What a nanobody needs to grip the DUF5678 domain protein from Methanomicrobia

The feature that defines this site is a lysine on a helix, with a leucine before it and a glutamate after it on the same helix. A binder lying there has to cope with grease, positive charge and negative charge within a few residues. The target is a DUF5678 domain-containing protein from Methanomicrobia, and the binder is a nanobody, which reaches its target mostly through three loops, CDR1, CDR2 and CDR3. Nothing below was measured: the structures and the outcomes alike were computed, with a model scoring each interface.

Target sequence: MEEKTELELRLDDKAFEEMREELTKKYPRKWVTIFRGKVISVGDTYDESARKARQEYGEKPMVTRQVVPKGEEKYWIV
Starting nanobody: EVQLVESGGGLVQAGGSLRLSCAASGFTVSNYITTWYRQAPGKEREWVAAILPFGSTEYADSVKGRFTISRDNSKNTVYLQMNSLKPEDTAVYYCNVYVDLDGDRLSEYWGQGTQVTVSS

In silico complex, binder last:
Amino acid sequence: MEEKTELELRLDDKAFEEMREELTKKYPRKWVTIFRGKVISVGDTYDESARKARQEYGEKPMVTRQVVPKGEEKYWIV
Amino acid sequence: EVQLVESGGGLVQAGGSLRLSCAASGFTVSNYITTWYRQAPGKEREWVAAILPFGSTEYADSVKGRFTISRDNSKNTVYLQMNSLKPEDTAVYYCNVYVDLDGDRLSEYWGQGTQVTVSS
């Protein structure tokens, strides 16, 4: 189950990267939550976007990323 | 109505090849991620491969280099080319999508599956 979750999250990260240019035009500096390759939530903060997605789809593996151009991310999390 | 129909399974000797098809109807397959899963008897369903709308692919480590996922948009069909098959690849293979036909809510759909049996 953890391996499947890791693969699903990696897939949605890749989906974000494929959509990044389009999302930067549509939702600049917003936070998006991606599930199965689709943006299902947009918020002004990480928590707002993640919470809205969880309310609608429940506790599923989902990716929440800030919409910024590649190379402008400040997301080194340890 | 969203439907997925898998086909192309069968009995094959180890080292052989098969090509599976996932024919989609009721939605445009190239707008969504399509994922192949498999389930062997007594085991949990296992993620195998996926293809994204822009054509990028991902594979489970156990099938990398042996399996290739592809898509034919004119036929609304996703394929899984399976080469160098091993007995451990024996399973029912399913394709899976999440589709948002009613606007903004994704719903999960599965096919009925196609059996692949690899003899030693």

Residues are counted straight along each chain. That lysine is the target's Lys14, its neighbours in the site are Leu11 and Glu18, and in the starting model CDR2 lay across all three. CDR3 and CDR1 covered a second patch: the target's Phe35, Arg36, Gly37 and Lys38, with Glu56 and Tyr57 beside it. Mutations were tried in rounds, each on the best design so far, which I'll call the baseline.

Round 1 combined Ser56 to Tyr, Glu58 to Ile and Tyr98 to Gln. In CDR2, Ser56 packed against Lys14 and hydrogen-bonded to Glu18, while Glu58 rested on Leu11 and Lys14 and formed a salt bridge with Lys14. In CDR3, Tyr98 lay against Phe35 and Arg36. With the three applied, binding was predicted to go down, so the baseline stayed as it was. Tyr56 kept Lys14 but lost the bond to Glu18, Ile58 settled on Leu7, Arg10 and Leu11, and Gln98 touched only Arg36. A likely factor is that isoleucine has no charge to pair with Lys14.

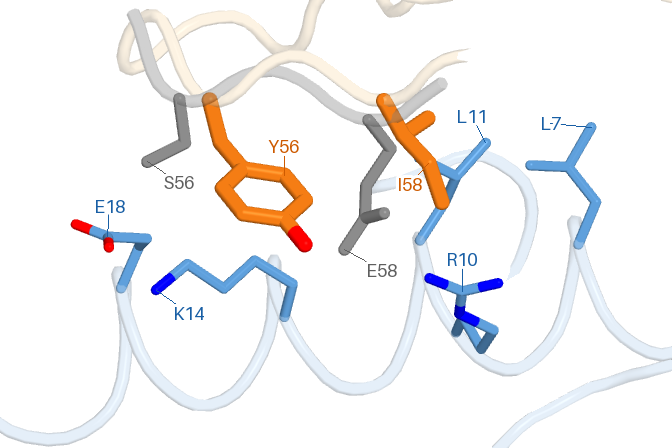
Glu58 to Ile and Ser56 to Tyr near the target's Leu7, Arg10, Leu11, Lys14 and Glu18, with old side chains gray, new ones orange and target residues blue. These views use one predicted model apiece and draw its polar contacts as dashes; the description keeps to bonds found in a majority of the models.

Round 2 stayed in CDR3: Tyr98 to Ile, Asp104 to Leu and Arg105 to Ala. Tyr98 covered Phe35 and Arg36, Asp104 had no lasting contact, and Arg105 packed on Glu56 and Tyr57 while its side chain hydrogen-bonded to the backbone of Glu56. Relative to the baseline, this set was predicted to weaken the association with the target by a wide margin, and it was dropped. Ile98 held Arg36 but not Phe35, Leu104 still met nothing, and Ala105 only grazed Tyr57. Binder Glu108 gained a salt bridge with Arg36, yet the backbone bond from Leu106 to Tyr57 disappeared. Alanine is probably too short and nonpolar to stand in for arginine here.

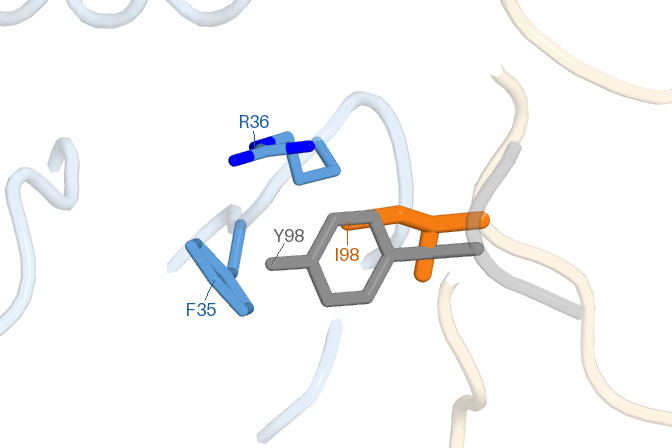
Tyr98 to Ile beside the target's Phe35 and Arg36.

Round 3 paired Pro53 to Gln in CDR2 with Leu106 to Arg in CDR3. Pro53 had no steady contact. Leu106 packed on Phe35, Lys38 and Tyr57, and its backbone hydrogen-bonded to Tyr57. The complex carrying both was predicted to be tighter than the baseline's, so both mutations were kept. Gln53 now hydrogen-bonded to the backbone of Gly37. Arg106 kept the old contacts, added packing on Arg36 and hydrogen-bonded to that residue's backbone. Tyr98 also picked up hydrogen bonds to Lys4 and Glu8, while Asn31 and Tyr32 in CDR1 let go of Lys38. The gain plausibly reflects polar side chains meeting exposed backbone, though the round can't say which mutation mattered more.

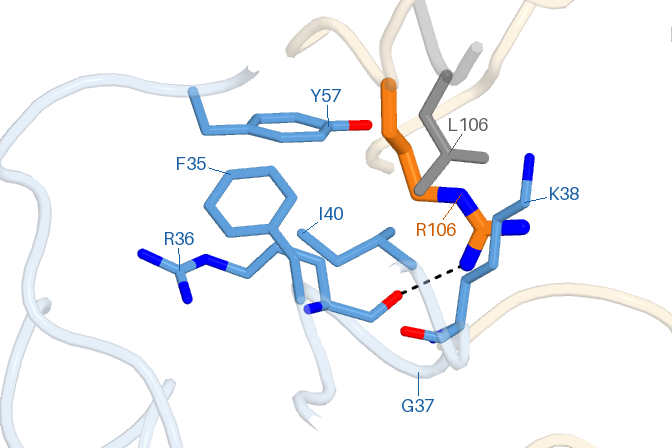
Leu106 to Arg among the target's Phe35, Arg36, Gly37, Lys38, Ile40 and Tyr57.

Round 4 tried Ser56 to Arg, Tyr98 to Phe, Arg105 to Pro and Arg106 back to Leu. Ser56 was now bonded to Glu18 through both side chain and backbone, Tyr98 had its bonds to Lys4 and Glu8 as well as its packing, Arg105 lay on Tyr57, and Arg106 had the contacts just described. With all four in place, binding was predicted to go down, and the baseline was unchanged. Arg56 packed on Lys14 and Glu18 but sat close to the like charge of Lys14. Phe98 kept Phe35 and Arg36 only, Pro105 touched Glu56 and Tyr57, and Leu106 lost Arg36. One probable cost is that phenylalanine, without a hydroxyl, can't make the hydrogen bonds that Tyr98 made.

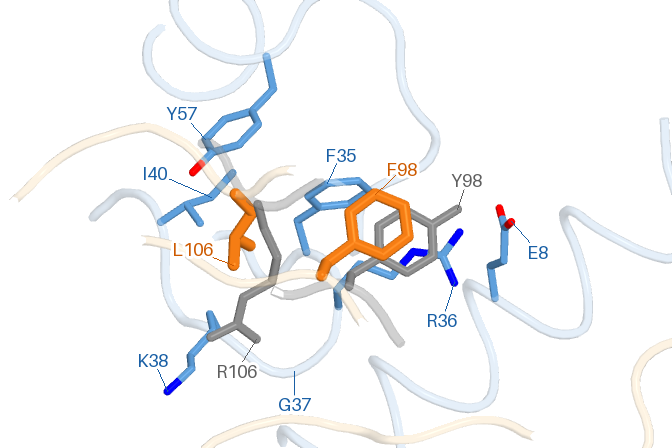
Arg106 to Leu and Tyr98 to Phe near the target's Glu8, Phe35, Arg36, Gly37, Lys38, Ile40 and Tyr57.

Round 5 put Tyr98 to Pro together with Asp104 to Leu. Tyr98 still bonded to Lys4 and Glu8 and packed on Glu8, Phe35 and Arg36; Asp104 again touched nothing steadily. Relative to the baseline, the pair was predicted to weaken the association greatly, and neither was kept. Pro98 reached Arg36 alone, and Leu104 was as idle as Asp104. Asn31 and Tyr32 returned to Lys38, but Asp100 lost a salt bridge to that same lysine. Proline has neither the ring nor the hydroxyl of tyrosine, which probably accounts for part of the loss.

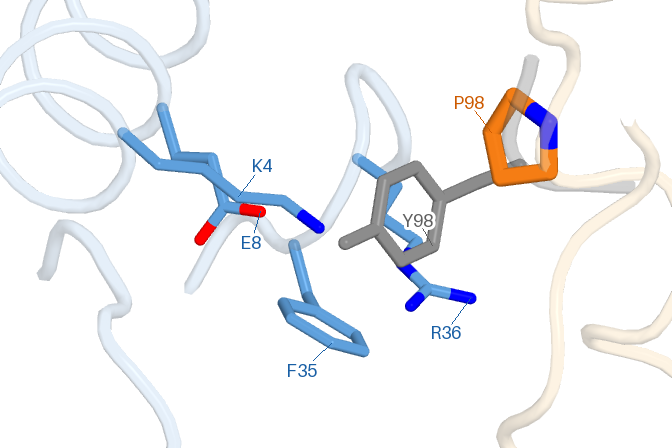
Tyr98 to Pro beside the target's Lys4, Glu8, Phe35 and Arg36.

Round 6 changed Leu52 to Met, Phe54 to Tyr, Tyr98 to Ser and Arg106 to Lys. Leu52 packed on Leu11, Lys14, Ala15 and Glu18, and Phe54 on Glu18 and Met19; Tyr98 and Arg106 had the contacts already given. The complex with these four was predicted to be far looser than the baseline's, so the baseline stood. The model found no placement it could trust, so there are no new contacts to read and no way to single out a culprit.

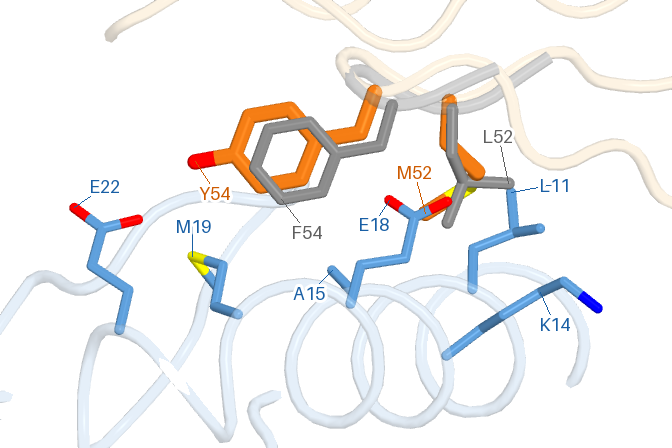
Leu52 to Met and Phe54 to Tyr near the target's Leu11, Lys14, Ala15, Glu18, Met19 and Glu22.

Round 7 was a CDR2 pair, Phe54 to Leu and Ser56 to Ala. Phe54 covered Glu18 and Met19, and Ser56 held Glu18 by side chain and backbone. With both applied, binding was predicted to go down sharply, and the pair was discarded. Leu54 stayed on Glu18, with a backbone bond to it, but left Met19. Ala56 packed on Lys14 and Glu18 and kept only the backbone bond, while Leu52 came off Leu11. Alanine's side chain can't hydrogen-bond, which probably hurt next to Glu18.

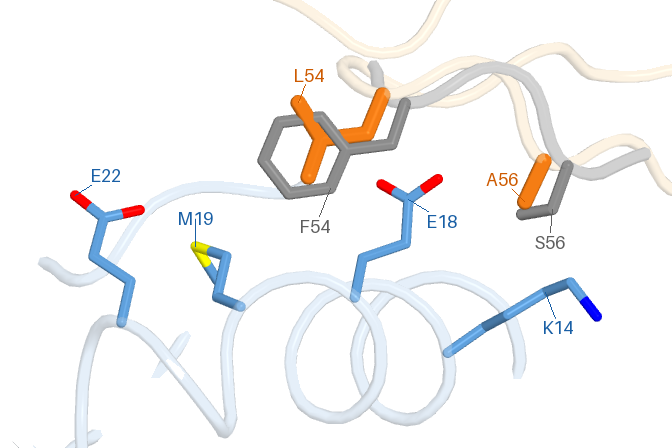
Ser56 to Ala and Phe54 to Leu near the target's Lys14, Glu18, Met19 and Glu22.

Round 8 kept Ser56 to Ala in play and added Phe54 to Tyr, Thr57 to Ile and Asp104 to Leu. Phe54 and Ser56 started from the same contacts as before, Thr57 just brushed Lys14, and Asp104 had no steady partner. Relative to the baseline, the combination was predicted to weaken the association, and it went no further. Tyr54 held Glu18 and Met19 and added a backbone bond to Glu18, Ala56 again kept only its backbone bond, Ile57 brushed Lys14 as threonine had, and Leu104 touched nothing. Over in CDR3, Tyr98 lost Lys4 and Glu8. The missing serine hydroxyl may have contributed, but the contacts don't explain why Tyr98 moved.

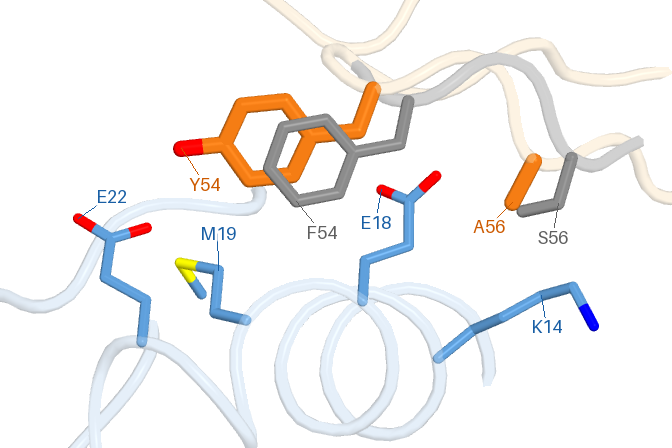
Phe54 to Tyr and Ser56 to Ala near the target's Lys14, Glu18, Met19 and Glu22.

Round 9 rewrote more of CDR2: Leu52 to Val, Phe54 to Tyr, Ser56 to Ile and Thr57 to Ser. The old residues packed along Leu11, Lys14, Ala15, Glu18 and Met19, with Ser56 hydrogen-bonded to Glu18 and Thr57 barely involved. The complex bearing the four was predicted to be much looser than the baseline's, and the baseline carried on. Once more the model gave no dependable pose, so the cause can't be read from contacts.

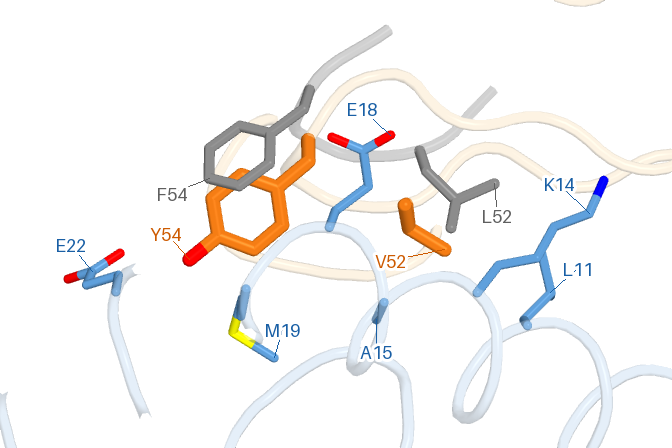
Leu52 to Val and Phe54 to Tyr near the target's Leu11, Lys14, Ala15, Glu18, Met19 and Glu22.

Round 10 took one residue from each loop: Ile33 to Phe, Ser56 to His and Arg105 to Pro. Ile33 packed on Leu11 and Gly37, Ser56 bonded to Glu18, and Arg105 lay on Tyr57. With these applied, binding was predicted to go up, and all three entered the baseline. The nanobody shifted on the target. Phe33 now covered Glu8, Leu11 and Arg36, His56 packed on Lys14 and Glu18, and Pro105 merely grazed Glu56. Asn31 and Tyr32 were back on Lys38, and Thr35 hydrogen-bonded to Arg36. The larger, aromatic Phe33 probably helped by covering more surface, but the shift makes it hard to divide the credit.

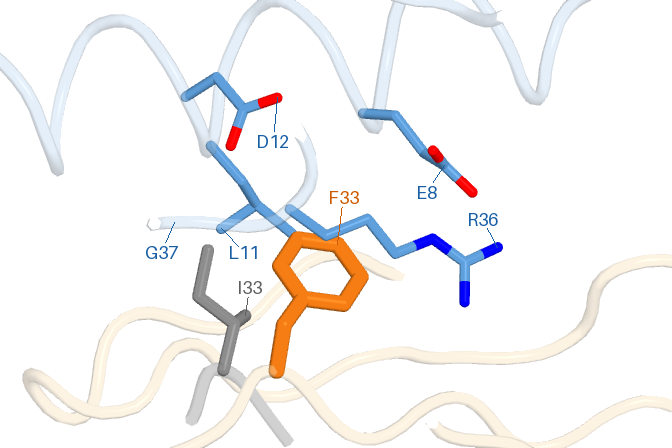
Ile33 to Phe near the target's Glu8, Leu11, Asp12, Arg36 and Gly37.

Round 11 tested Phe54 to His, Thr57 to Val and Arg106 to Asp. In the shifted pose, Phe54 packed on Ala15, Glu18 and Met19, Thr57 skimmed Leu11, and Arg106 packed on Lys38 and Tyr57 and hydrogen-bonded to the backbone of Phe35. Relative to the baseline, this trio was predicted to weaken the association by a large amount, so none of it was kept. Asp106 did form a salt bridge with Lys38 and a backbone bond to Tyr57. But His54 only skimmed Glu18, Val57 touched nothing, and Asn31 and Tyr32 lost Lys38. Histidine, smaller and more polar than phenylalanine, is probably a poorer match for Ala15 and Met19.

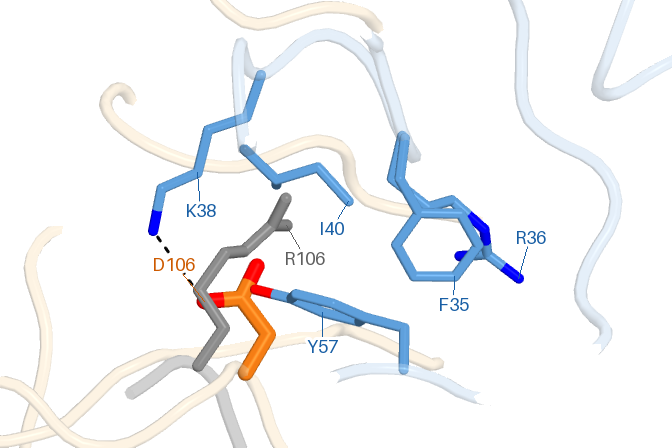
Arg106 to Asp among the target's Phe35, Arg36, Lys38, Ile40 and Tyr57.

Round 12 brought His56 to Asp, Tyr98 to Phe and Arg106 to Leu. His56 packed on Lys14 and Glu18, Tyr98 on Phe35 and Arg36, and Arg106 was placed as in the previous round. The complex with all three was predicted to be looser than the baseline's, and the baseline held. Asp56 kept Lys14 but sat near the like charge of Glu18. Phe98 kept its packing and added Lys60, while Leu106 stayed on Lys38 and Tyr57 with a backbone bond to Tyr57. Repulsion between Asp56 and Glu18 is the likeliest problem.

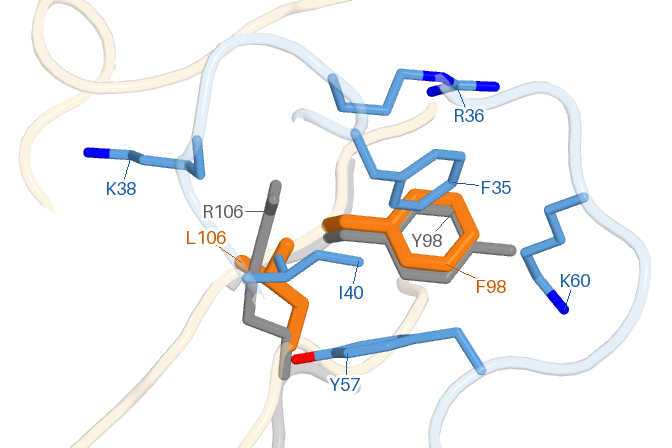
Arg106 to Leu and Tyr98 to Phe near the target's Phe35, Arg36, Lys38, Ile40, Tyr57 and Lys60.

Round 13 combined Asn31 to Lys, Thr34 to Val, Leu52 to Asn and, again, Arg106 to Leu. Asn31 made a backbone bond to Lys38, Thr34 touched nothing, Leu52 packed on Leu11, Lys14 and Ala15, and Arg106 was as before. With the four applied, binding was predicted to go up, and all of them joined the baseline. Lys31 kept the same backbone bond and Val34 stayed out of contact. Asn52 gave up the packing for a side-chain hydrogen bond to the backbone of Leu11. Leu106 sat on Lys38 and Tyr57 with its backbone bond, Pro105 packed on Glu56 and Tyr57, and His56 gained a hydrogen bond to Glu18. Asparagine's polar side chain plausibly helped, but no single mutation was isolated.

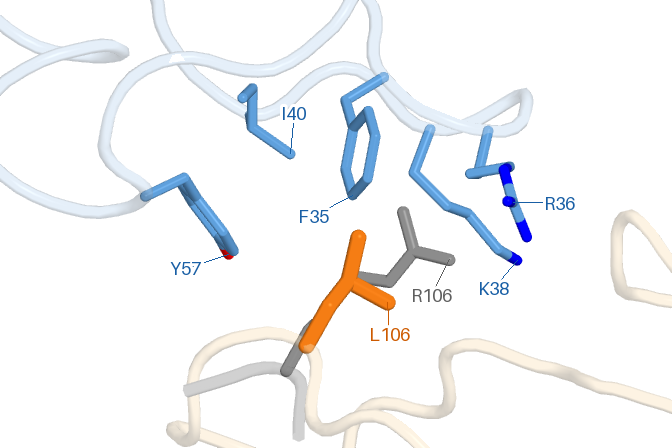
Arg106 to Leu among the target's Phe35, Arg36, Lys38, Ile40 and Tyr57.

Round 14 paired Phe54 to Trp with Tyr59 to Asn. Phe54 packed on Ala15, Glu18 and Met19, and Tyr59 barely reached Leu7. Relative to the baseline, the two were predicted to leave the association about the same, so they were not adopted. Trp54 covered the same three residues, Asn59 still just reached Leu7, and Gln53 added a bond to the backbone of Arg36. Tryptophan is also large and aromatic, which probably explains why so little changed.

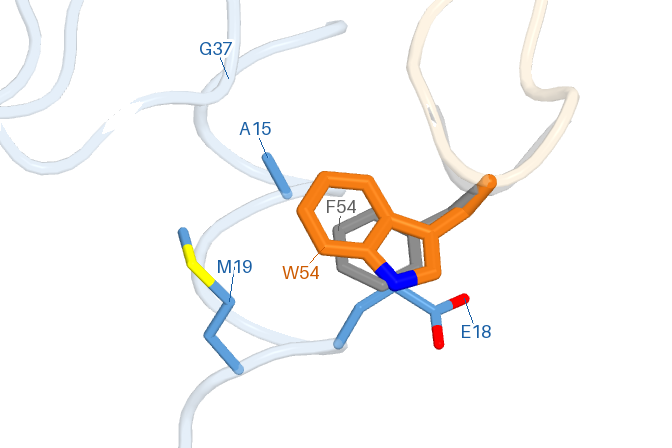
Phe54 to Trp near the target's Ala15, Glu18, Met19 and Gly37.

Round 15 applied Asn52 to Leu, His56 to Ser and Ser107 to Lys. Asn52 hydrogen-bonded to the backbone of Leu11, His56 packed on Lys14 and Glu18 and bonded to Glu18, and Ser107 had no contact. The complex with this trio was predicted to be looser than the baseline's, and the trio was rejected. Leu52 recovered its packing on Leu11, Lys14 and Ala15 but not the hydrogen bond, Ser56 only skimmed Leu11 and Lys14, and Lys107 reached nothing. Serine is probably too small to replace histidine in this pose.

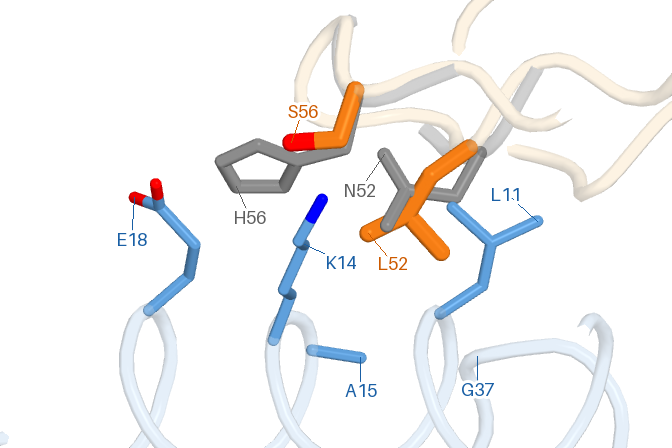
Asn52 to Leu and His56 to Ser near the target's Leu11, Lys14, Ala15, Glu18 and Gly37.

Round 16 changed Phe33 to Lys, Gln53 to Leu, Phe54 to Leu and His56 to Met. Phe33 covered Glu8, Leu11 and Arg36, Gln53 packed on Gly37 and bonded to its backbone, and Phe54 and His56 held the helix around Lys14 and Glu18. With all four applied, binding was predicted to go down heavily, leaving the baseline in place. The model offered no trustworthy pose, so the loss can't be assigned to any one of them.

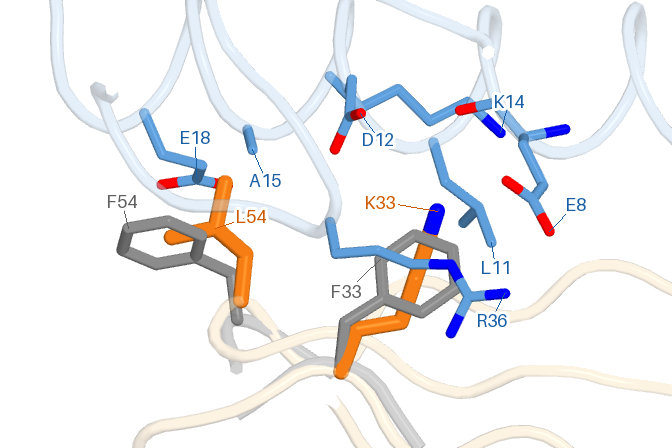
Phe33 to Lys and Phe54 to Leu, laid onto the earlier design's pose, near the target's Glu8, Leu11, Asp12, Lys14, Ala15, Glu18 and Arg36.

Round 17 joined Tyr32 to Phe with Phe54 to Gly. Tyr32 packed on Lys38, and Phe54 on Ala15, Glu18 and Met19. Relative to the baseline, the pair was predicted to weaken the association, and it was set aside. Phe32 still packed on Lys38, but Gly54 only grazed Glu18. Nearby, His56 lost its packing on Glu18 and Glu58 lost its salt bridge to Lys14. Glycine has no side chain to cover Ala15 and Met19, the probable weak point.

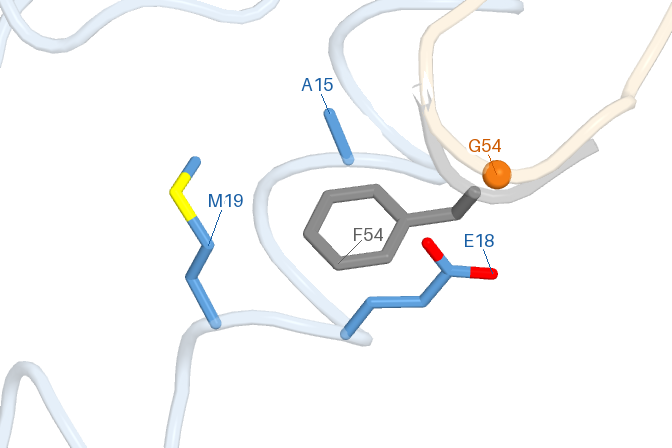
Phe54 to Gly near the target's Ala15, Glu18 and Met19.

Round 18 put Glu58 to Tyr with Asn96 to Gln. Glu58 packed on Leu7, Arg10 and Leu11 and formed salt bridges with Arg10 and Lys14, while Asn96 hydrogen-bonded to Arg36. The complex bearing both was predicted to be far looser than the baseline's, and the baseline remained. Gln96 kept the bond to Arg36, and Tyr58 packed on Leu7, Arg10, Leu11 and Lys14, but both salt bridges were gone. Losing a negative charge between two positive ones is the likely reason.

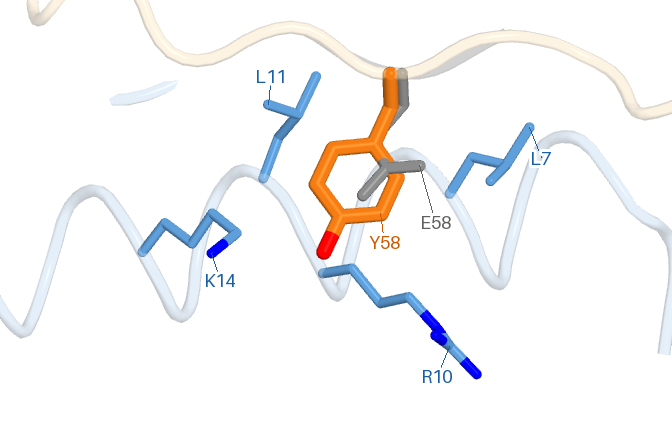
Glu58 to Tyr near the target's Leu7, Arg10, Leu11 and Lys14.

That was the last round, so the best design overall was the one from round 13, predicted to bind far more strongly than the start. It differs at Lys31, Phe33, Val34, Asn52, Gln53, His56 and Pro105; position 106 went to arginine and came back to leucine.

Final nanobody: EVQLVESGGGLVQAGGSLRLSCAASGFTVSKYFVTWYRQAPGKEREWVAAINQFGHTEYADSVKGRFTISRDNSKNTVYLQMNSLKPEDTAVYYCNVYVDLDGDPLSEYWGQGTQVTVSS

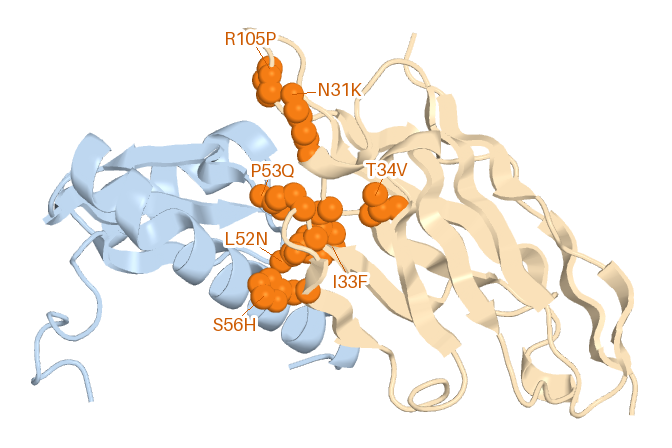
The whole final complex, with the target pale blue, the binder pale orange and the side chains that differ from the start shown as orange spheres.

So what does this target want? The predictions favor a negative charge at binder position 58, facing Arg10 and Lys14: isoleucine and tyrosine there both came with losses. They favor a large aromatic at 54 over Ala15, Glu18 and Met19. Tryptophan matched phenylalanine, while leucine, histidine and glycine sat in losing sets, as did tyrosine, always in company. At 56, histidine suits Lys14 and Glu18 best so far; aspartate, arginine and alanine are poor bets. Tyrosine at 98 was never replaced without a predicted loss, even by phenylalanine, though other mutations always came along. Phenylalanine at 33, glutamine at 53 and asparagine at 52 arrived in winning sets, the last two bonding to target backbone, but none was tested alone. Position 106 accepts leucine or arginine depending on its surroundings, and proline at 105 likewise appeared in both a losing and a winning set. The things to avoid are removing the charge at 58, shrinking the side chain at 54, and placing a like charge beside Lys14 or Glu18.